The target is ribonuclease P protein component 2 from Candidatus Altarchaeota, a subunit of the enzyme that matures the 5′ ends of transfer RNAs. Its binding site spans helices, strands and adjoining loops, with a mixture of charged and hydrophobic side chains.

Target sequence: MPKPLLPTLREKNRYIAFEVISDSQFERNELVRGVWAGVLGFLGEQGAGRTSLWAMDWDGSKSTGILRVNRKSVEEVRAAMALIRSVNNKNTVFRVLGVSGTLKSLREKFLNI

Starting antibody Fv: VH: QVQLQESGPGLVKPSETLSLTCTVSGFSTSNYDWHWVRQAPGKGLEWLGVIIMLVLRRYNTPFTSRLTISVDTSKNQFSLKLSSVTAADTAVYYCARGYVDYFDHWGQGTLVTVSS VL: EIVLTQSPDFQSVTPKEKVTITCRASQSVSKNLHWYQQKPDQSPKLLIKHASTLHSGIPSRFSGSGSGTDFTLTINSLEAEDAATYYCQQGFIFPETFGQGTKLEIK

In silico complex, binder last:
Amino acid sequence: MPKPLLPTLREKNRYIAFEVISDSQFERNELVRGVWAGVLGFLGEQGAGRTSLWAMDWDGSKSTGILRVNRKSVEEVRAAMALIRSVNNKNTVFRVLGVSGTLKSLREKFLNI
Amino acid sequence: QVQLQESGPGLVKPSETLSLTCTVSGFSTSNYDWHWVRQAPGKGLEWLGVIIMLVLRRYNTPFTSRLTISVDTSKNQFSLKLSSVTAADTAVYYCARGYVDYFDHWGQGTLVTVSS
Amino acid sequence: EIVLTQSPDFQSVTPKEKVTITCRASQSVSKNLHWYQQKPDQSPKLLIKHASTLHSGIPSRFSGSGSGTDFTLTINSLEAEDAATYYCQQGFIFPETFGQGTKLEIK
């Protein structure tokens, strides 16, 4: 009797809520490229590729945003973000507010305080 | 103003490698992302992949084993190689300049036919 | 992956009419939904970025709205030159995807 197929192994995603602390205002895409540059600089090409990093949301009125990464890369991406000091030659600090497995939980716990 | 132009053979035999080059006027090495998109005759647009910051490559899932994107900054070019082609790979191929999540400039497109 | 479903697939319209095209995403893409125009035998051209921001050089008769899963492209007074296929696109969730297209023809 053939065994049942194993469940499909899939990359598990995590969502990182963050805020930006700066005297300057930013458009979403500037910040996304800043995060990519910081992750690339900290982890290198192979490390950055493993994160499956993809930028998602940005709320300019609250200076908060959301990133998607794979589960195994959460701590590396948090570390890379903590080391960022500028975006487009403007002083910038990223603070991680929290991490969740779903966008709903992330928004409820960390973005609607 | 940036302009993109695709070049390469219009006819490729099955099982061979499709190879295209995009030449870019006003090539910016760090501010934009460089994409390939295709359109089968009479069909919609299909995203193939990107090179981000000239070093990070991301490919659409069906193409991860067959697709290679490369850059030659000395020639202001980025290139596509798609191996093991079949008739299903017949399409107009576009190169495009992206800014994170949208494409603000497109090449003219080049038709590649996969046929014996 | 995010499936973008446009409606209608095809519409035949009279000049000067208001035209509405919808795009529905299978999951929320926030405001990261973009619209392109592709005239026959031409490459796509960006019209609207981030749901509602008109791209530089695009006529003001084009507008976009929506957030989350439901988006609308509006052509307020159709011109003959607007005969084309229109695509929505998202790059919010990997991989980047396009809607199936909406073809507009002039009567």

Antibody residues are marked HC (heavy chain) or LC (light chain) and numbered sequentially along each chain. All structures and binding effects are computed, and none is measured. Each design is made from, and compared with, the best so far, called the baseline.

Design 1 changes HC arginine 58 to serine and HC tyrosine 99 to threonine. The arginine lies against target Ser52, while the tyrosine contacts target Asn29 and Arg33 and has a backbone hydrogen bond with Asn29. The change is predicted to hurt binding severely. The complex cannot be modelled reliably, so lost packing from the shorter side chains is only a possible explanation.

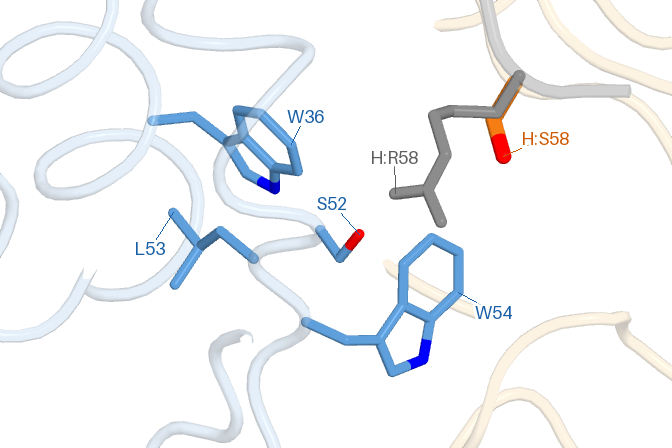
HC arginine 58 to serine is overlaid on the baseline pose, with the old side chain gray, the new one orange, and target Trp36, Ser52, Leu53 and Trp54 blue. Dashes in these pictures mark polar contacts in a single prediction; the text counts only contacts that most of the models share.

Design 2 changes HC aspartate 33 to serine and HC leucine 56 to aspartate. Originally, HC Asp33 forms a salt bridge with target Arg33, and HC Leu56 rests on target Trp36 and Ala48. Binding is evaluated as much weaker in the model, and no dependable pose emerges. Removing a charge pair and placing a carboxylate against a hydrophobic surface could each be costly.

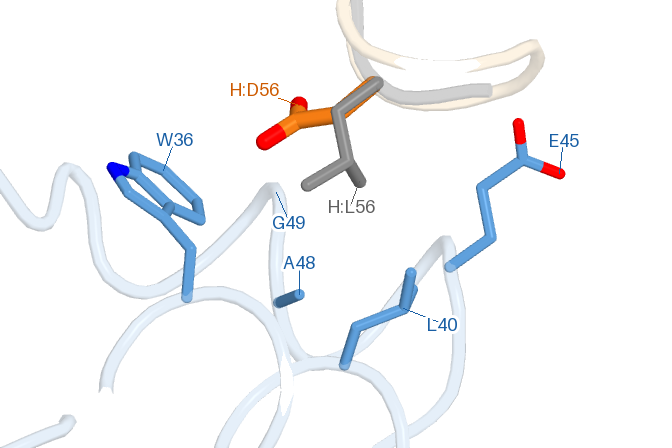
HC leucine 56 to aspartate is overlaid on the baseline pose near target Trp36, Leu40, Glu45 and Ala48.

Design 3 changes HC aspartate 33 to tyrosine and HC isoleucine 52 to glutamate, replacing partners of target Arg33 and Trp36, respectively. The predicted outcome is a large loss of affinity. The antibody's placement is uncertain, but as in design 2, the mutations remove the acid facing target Arg33 and put a charge beside target Trp36, which may explain the similar result.

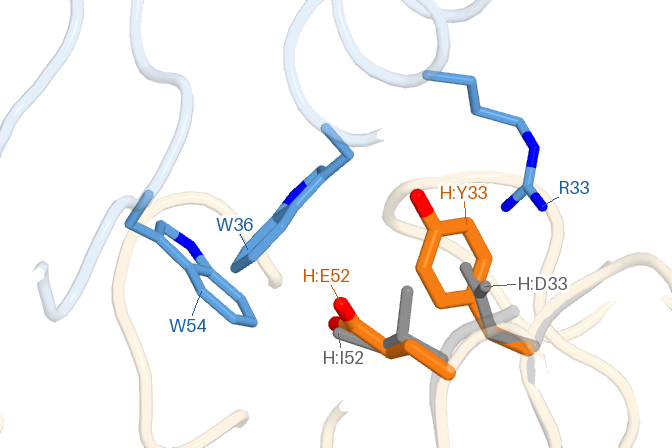
HC aspartate 33 to tyrosine and isoleucine 52 to glutamate are overlaid on the baseline pose with target Arg33, Trp36 and Trp54.

Design 4 changes HC methionine 53 to leucine and LC asparagine 32 to tyrosine. The methionine contacts target Trp36 and Ala37, and the asparagine contacts target Arg28. The change is predicted to help binding, and both mutations enter the baseline. HC Leu53 keeps the earlier contacts and adds target Leu40, while LC Tyr32 stays against target Arg28. The branched leucine may fit the hydrophobic helix face better, and the aromatic ring may offer the arginine a broader surface.

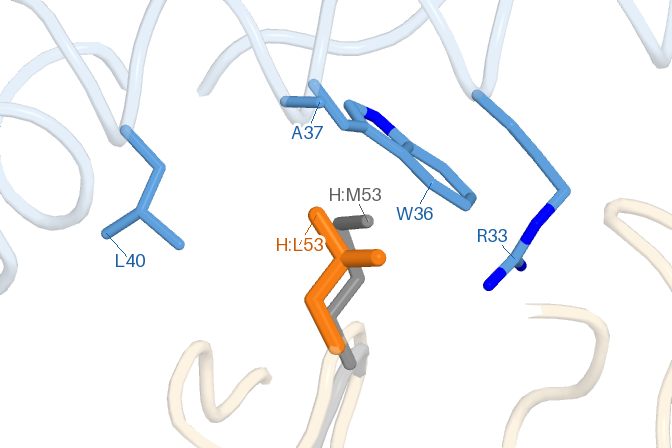
HC methionine 53 to leucine is shown with target Arg33, Trp36, Ala37 and Leu40.

Design 5 changes HC asparagine 31 to aspartate and HC valine 100 to isoleucine. The asparagine only grazes target Arg33, whereas the valine sits among target Asn29, Val32, Arg33 and Trp36. Modelled binding is weaker, so the baseline stands. HC Asp31 remains marginal, HC Ile100 loses contact with target Trp36, and HC Asp101 loses its hydrogen bond to target Asn29, although LC Tyr32 gains one to target Asp57. The extra bulk may displace the third HC binding loop.

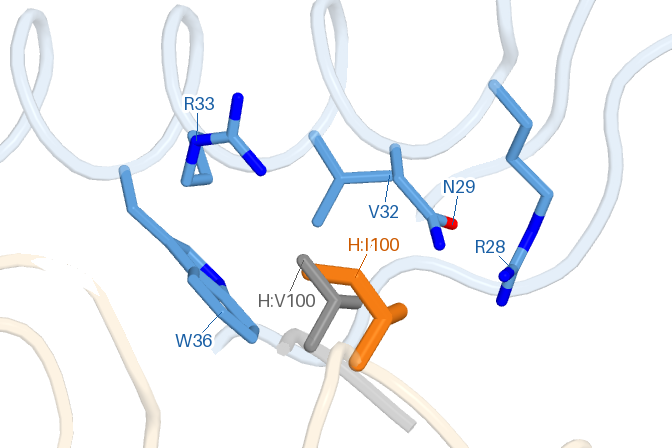
HC valine 100 to isoleucine is shown with target Arg28, Asn29, Val32, Arg33 and Trp36.

Design 6 changes HC leucine 53 to lysine and HC tyrosine 102 to phenylalanine. The leucine covers target Trp36, Ala37 and Leu40, and the tyrosine scarcely reaches target Asn29. The prediction is a large loss of affinity, with no reliable structure. Burying a lysine charge on the hydrophobic patch is a plausible cause, though the missing tyrosine hydroxyl may also matter.

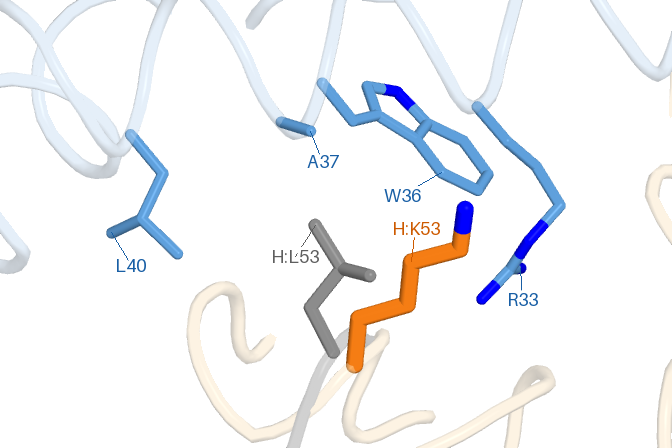
HC leucine 53 to lysine is overlaid on the baseline pose beside target Arg33, Trp36, Ala37 and Leu40.

Design 7 changes HC valine 100 to aspartate and LC glutamate 96 to isoleucine. The valine contacts target Asn29, Val32, Arg33 and Trp36, while the glutamate just brushes target Trp54. The change helps predicted binding, and this design becomes the baseline. HC Asp100 forms a salt bridge with target Arg28 and a backbone hydrogen bond with target Asn29, and LC Ile96 packs against target Trp54. The first HC loop gains backbone hydrogen bonds to target Asn29 and Arg33, although HC Arg57 loses its salt bridge to target Glu45. Both new residues appear better matched to their neighbours, an acid beside an arginine and a hydrocarbon beside an indole, but their contributions cannot be separated.

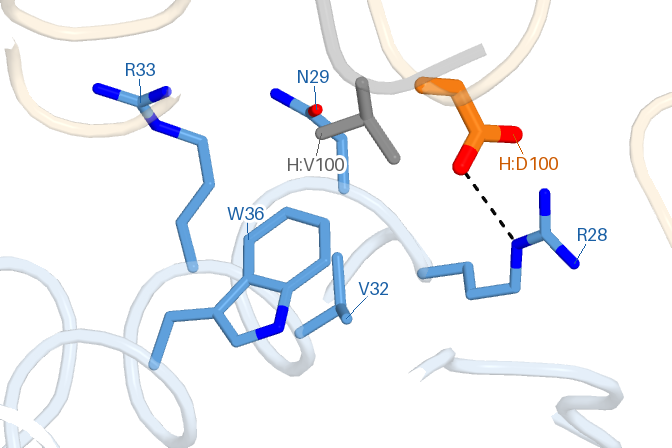
HC valine 100 to aspartate is shown with target Arg28, Asn29, Val32, Arg33 and Trp36.

Design 8 changes HC aspartate 100 to tyrosine and LC isoleucine 96 to valine. The aspartate engages target Arg28 and Asn29, and the isoleucine meets target Trp54. Binding is computed to be weaker, and neither mutation is kept. HC Tyr100 touches target Arg28, Asn29, Val32, Trp54 and Ala55, hydrogen bonding to the Ala55 backbone, while LC Val96 hardly reaches Trp54. The wider contact apparently does not repay the lost salt bridge and the looser packing at LC position 96.

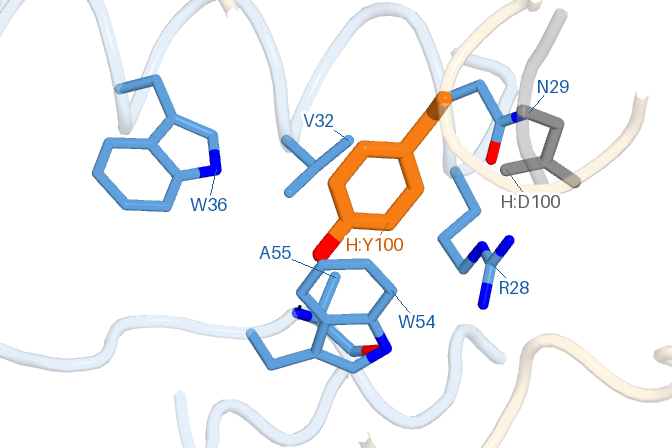
HC aspartate 100 to tyrosine is shown with target Arg28, Asn29, Val32, Trp54 and Ala55.

Design 9 changes HC aspartate 100 to leucine and LC tyrosine 32 to asparagine. Both baseline residues contact target Arg28, and the tyrosine also hydrogen bonds to target Asp57 and the backbone of target Trp58. The predicted outcome is a large loss of affinity. HC Leu100 lies against target Arg28, Asn29 and Val32 but cannot form a salt bridge, and LC Asn32 retains only a glancing contact with Arg28. Losing polar interactions from both chains at once may account for the size of the effect.

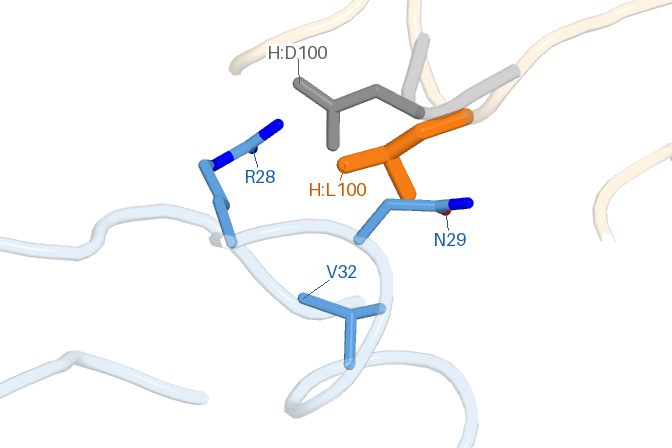
HC aspartate 100 to leucine is shown with target Arg28, Asn29 and Val32.

Design 10 changes HC aspartate 101 to tryptophan and LC glycine 91 to phenylalanine. The aspartate forms a salt bridge with target Arg28, and the glycine has a backbone hydrogen bond with target Trp54. The change is roughly neutral for predicted binding and is not carried forward. HC Trp101 reaches target Trp36, while LC Phe91 rests on target Trp54 and makes a backbone hydrogen bond with Arg28. The new aromatic packing may offset the loss of the original bonds and of other contacts, including that between LC Ile96 and target Trp54.

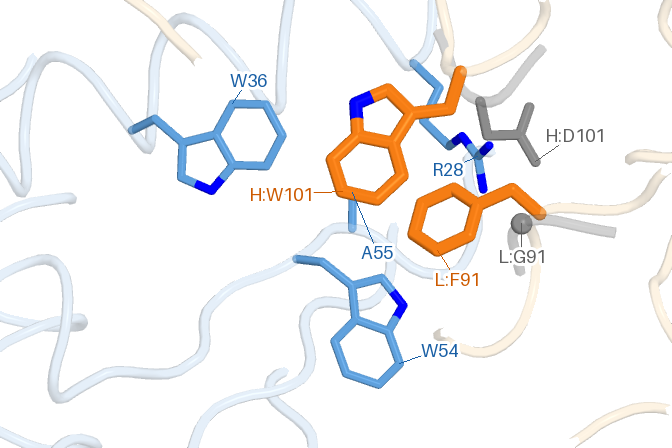
LC glycine 91 to phenylalanine and HC aspartate 101 to tryptophan are shown with target Arg28, Trp36, Trp54 and Ala55.

Design 11 changes HC serine 30 to lysine and LC serine 30 to aspartate. The HC serine has a backbone hydrogen bond with target Arg33, and the LC serine lightly touches target Asp57. Binding is evaluated as far weaker in the model. The pose shifts: HC Lys30 keeps the backbone bond, and LC Asp30 contacts target Leu103 and forms a salt bridge with target Arg107, but HC Asp33 loses its bridge to target Arg33. New charge pairs on the LC side seem to come at the expense of more valuable HC contacts.

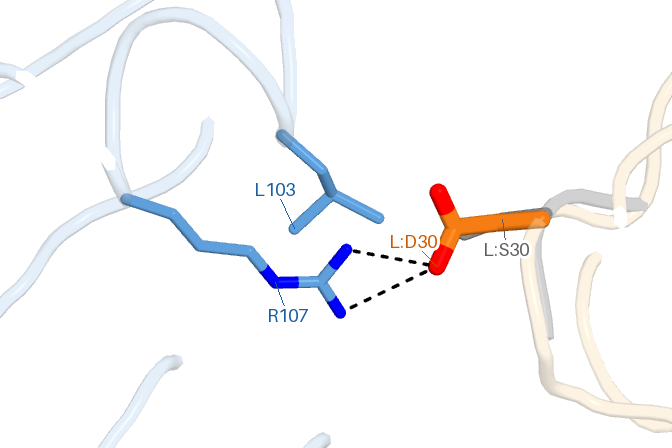
LC serine 30 to aspartate is shown with target Leu103 and Arg107, with the baseline antibody overlaid on the new pose.

Design 12 changes HC asparagine 31 to aspartate and LC serine 30 to glycine. In this baseline the asparagine has a backbone hydrogen bond with target Asn29, and the serine grazes target Asp57. The predicted outcome is a loss of affinity. HC Asp31 only skims target Arg33, LC Gly30 makes no lasting contact, and HC Thr29 and HC Tyr32 lose their backbone bonds to Arg33. The first HC loop may be less well seated. Design 5 shares this aspartate and also declines, but neither design isolates it.

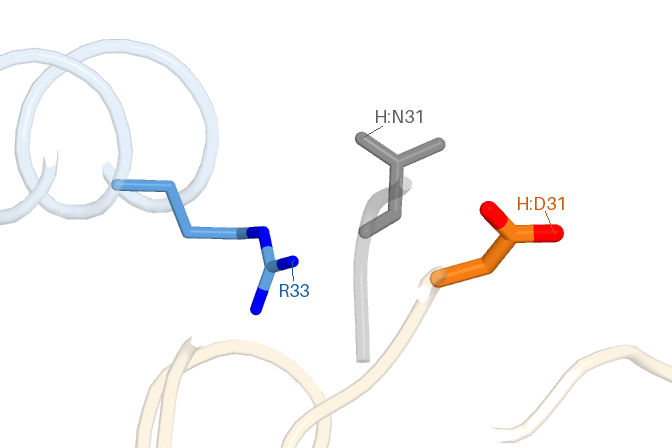
HC asparagine 31 to aspartate is shown with target Arg33, with the baseline antibody overlaid on the new pose.

Design 13 changes HC tyrosine 32 to alanine and LC isoleucine 93 to tryptophan. The tyrosine has a backbone hydrogen bond with target Arg33, and the isoleucine contacts target Met56. The change is predicted to help binding, and both mutations join the baseline. LC Trp93 spans target Tyr15, Met56 and Leu103, and neighbouring LC Phe92 gains contact with Leu103 and a backbone bond to target Trp54. HC Ala32 makes little contact, and its loop loses backbone bonds to target Asn29 and Arg33. Broader hydrophobic coverage by the indole plausibly outweighs these losses, although the alanine may also contribute.

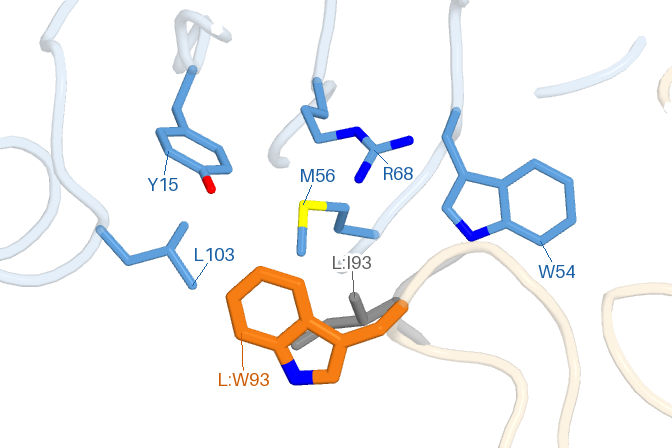
LC isoleucine 93 to tryptophan is shown with target Tyr15, Trp54, Met56, Arg68 and Leu103.

Design 14 changes HC serine 30 to isoleucine and LC glycine 91 to valine. The serine now only brushes target Arg33, and the glycine has its backbone bond with target Trp54. Computed binding is weaker, and the baseline is retained. HC Ile30 makes a backbone bond with target Arg33, and LC Val91 preserves the one with Trp54, so the local contacts do not explain the result. Hydrogen bonds lost elsewhere, from HC Arg58 to target Ser52 and from HC Asp100 to target Asn29, suggest an indirect effect.

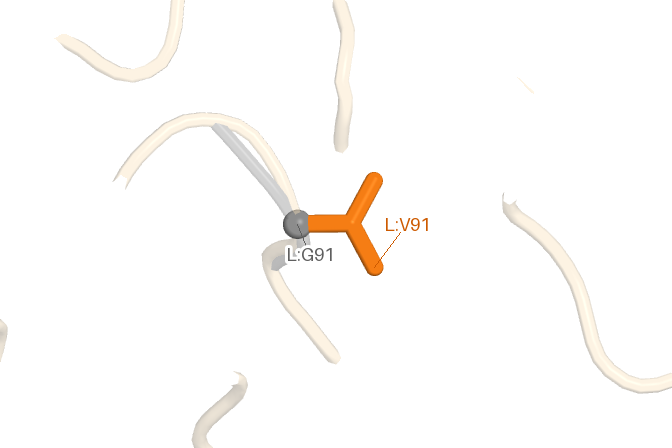
LC glycine 91 to valine is shown, with no target residue near enough to be drawn.

Design 15 changes HC arginine 58 to isoleucine and HC tyrosine 99 to glutamine. The arginine hydrogen bonds to the backbone of target Ser52 and Leu53, despite the nearby positive charge of target Arg68. The tyrosine hydrogen bonds to target Glu27 and lies against target Asn29. The prediction is a large loss of affinity, without a trustworthy pose. Together with design 1, this suggests that at least one of these residues is important, and that any relief of charge repulsion is too small to compensate.

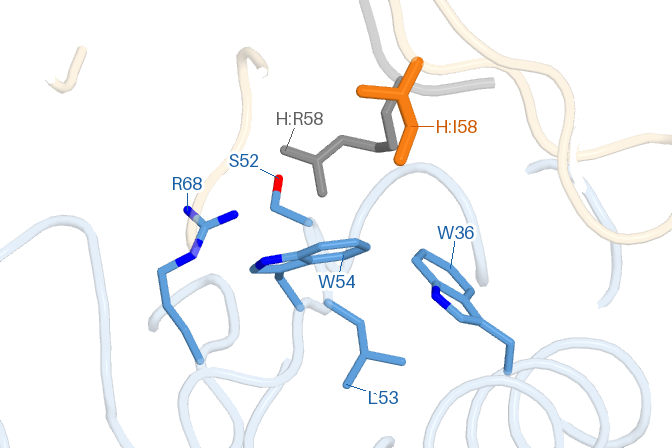
HC arginine 58 to isoleucine is shown with target Trp36, Ser52, Leu53, Trp54 and Arg68.

Design 13 ranks best overall, with a confidently modelled interface and far better predicted binding than the start. Its HC carries tyrosine 32 to alanine, methionine 53 to leucine and valine 100 to aspartate. Its LC carries asparagine 32 to tyrosine, isoleucine 93 to tryptophan and glutamate 96 to isoleucine.

Final sequence: VH: QVQLQESGPGLVKPSETLSLTCTVSGFSTSNADWHWVRQAPGKGLEWLGVIILLVLRRYNTPFTSRLTISVDTSKNQFSLKLSSVTAADTAVYYCARGYDDYFDHWGQGTLVTVSS VL: EIVLTQSPDFQSVTPKEKVTITCRASQSVSKYLHWYQQKPDQSPKLLIKHASTLHSGIPSRFSGSGSGTDFTLTINSLEAEDAATYYCQQGFWFPITFGQGTKLEIK

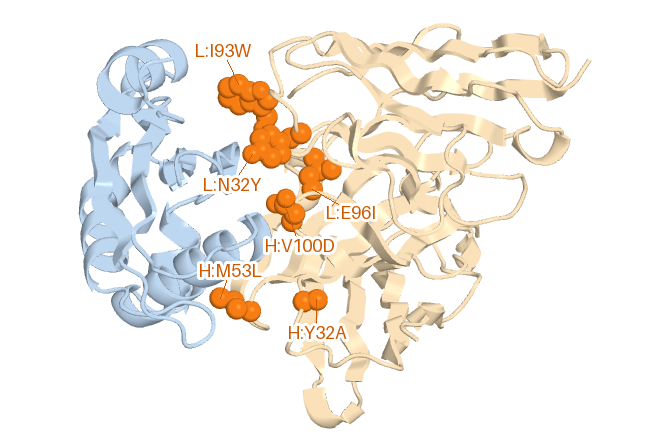
The whole final complex is shown with the target pale blue, the antibody pale orange, and side chains that differ from the start as orange spheres.

Because the mutations come in pairs, preferences at single positions remain inferences. The predictions favor a binder that covers the target's hydrophobic patches and pairs its helical arginines with acids. Aliphatic side chains at HC 52, 53, 55 and 56 suit the surface around target Trp36 and Leu40. Aromatic residues at LC 92 to 94, including tryptophan at 93, and isoleucine at LC 96 suit the surface formed by target Tyr15, Trp54, Met56 and Leu103. Aspartates at HC 33 and 100 complement target Arg33 and Arg28, while HC Arg58, HC Tyr99 and LC Tyr32 combine packing with hydrogen bonds. HC Asp101 appears more replaceable, at least when aromatic packing is added.

The predictions disfavor charges at HC 52, 53 and 56, removal of the acids at HC 33 and 100, and joint replacement of HC Arg58 and Tyr99. They also argue against adding bulk or peripheral salt bridges at the expense of established polar contacts with target Arg28, Asn29 and Arg33.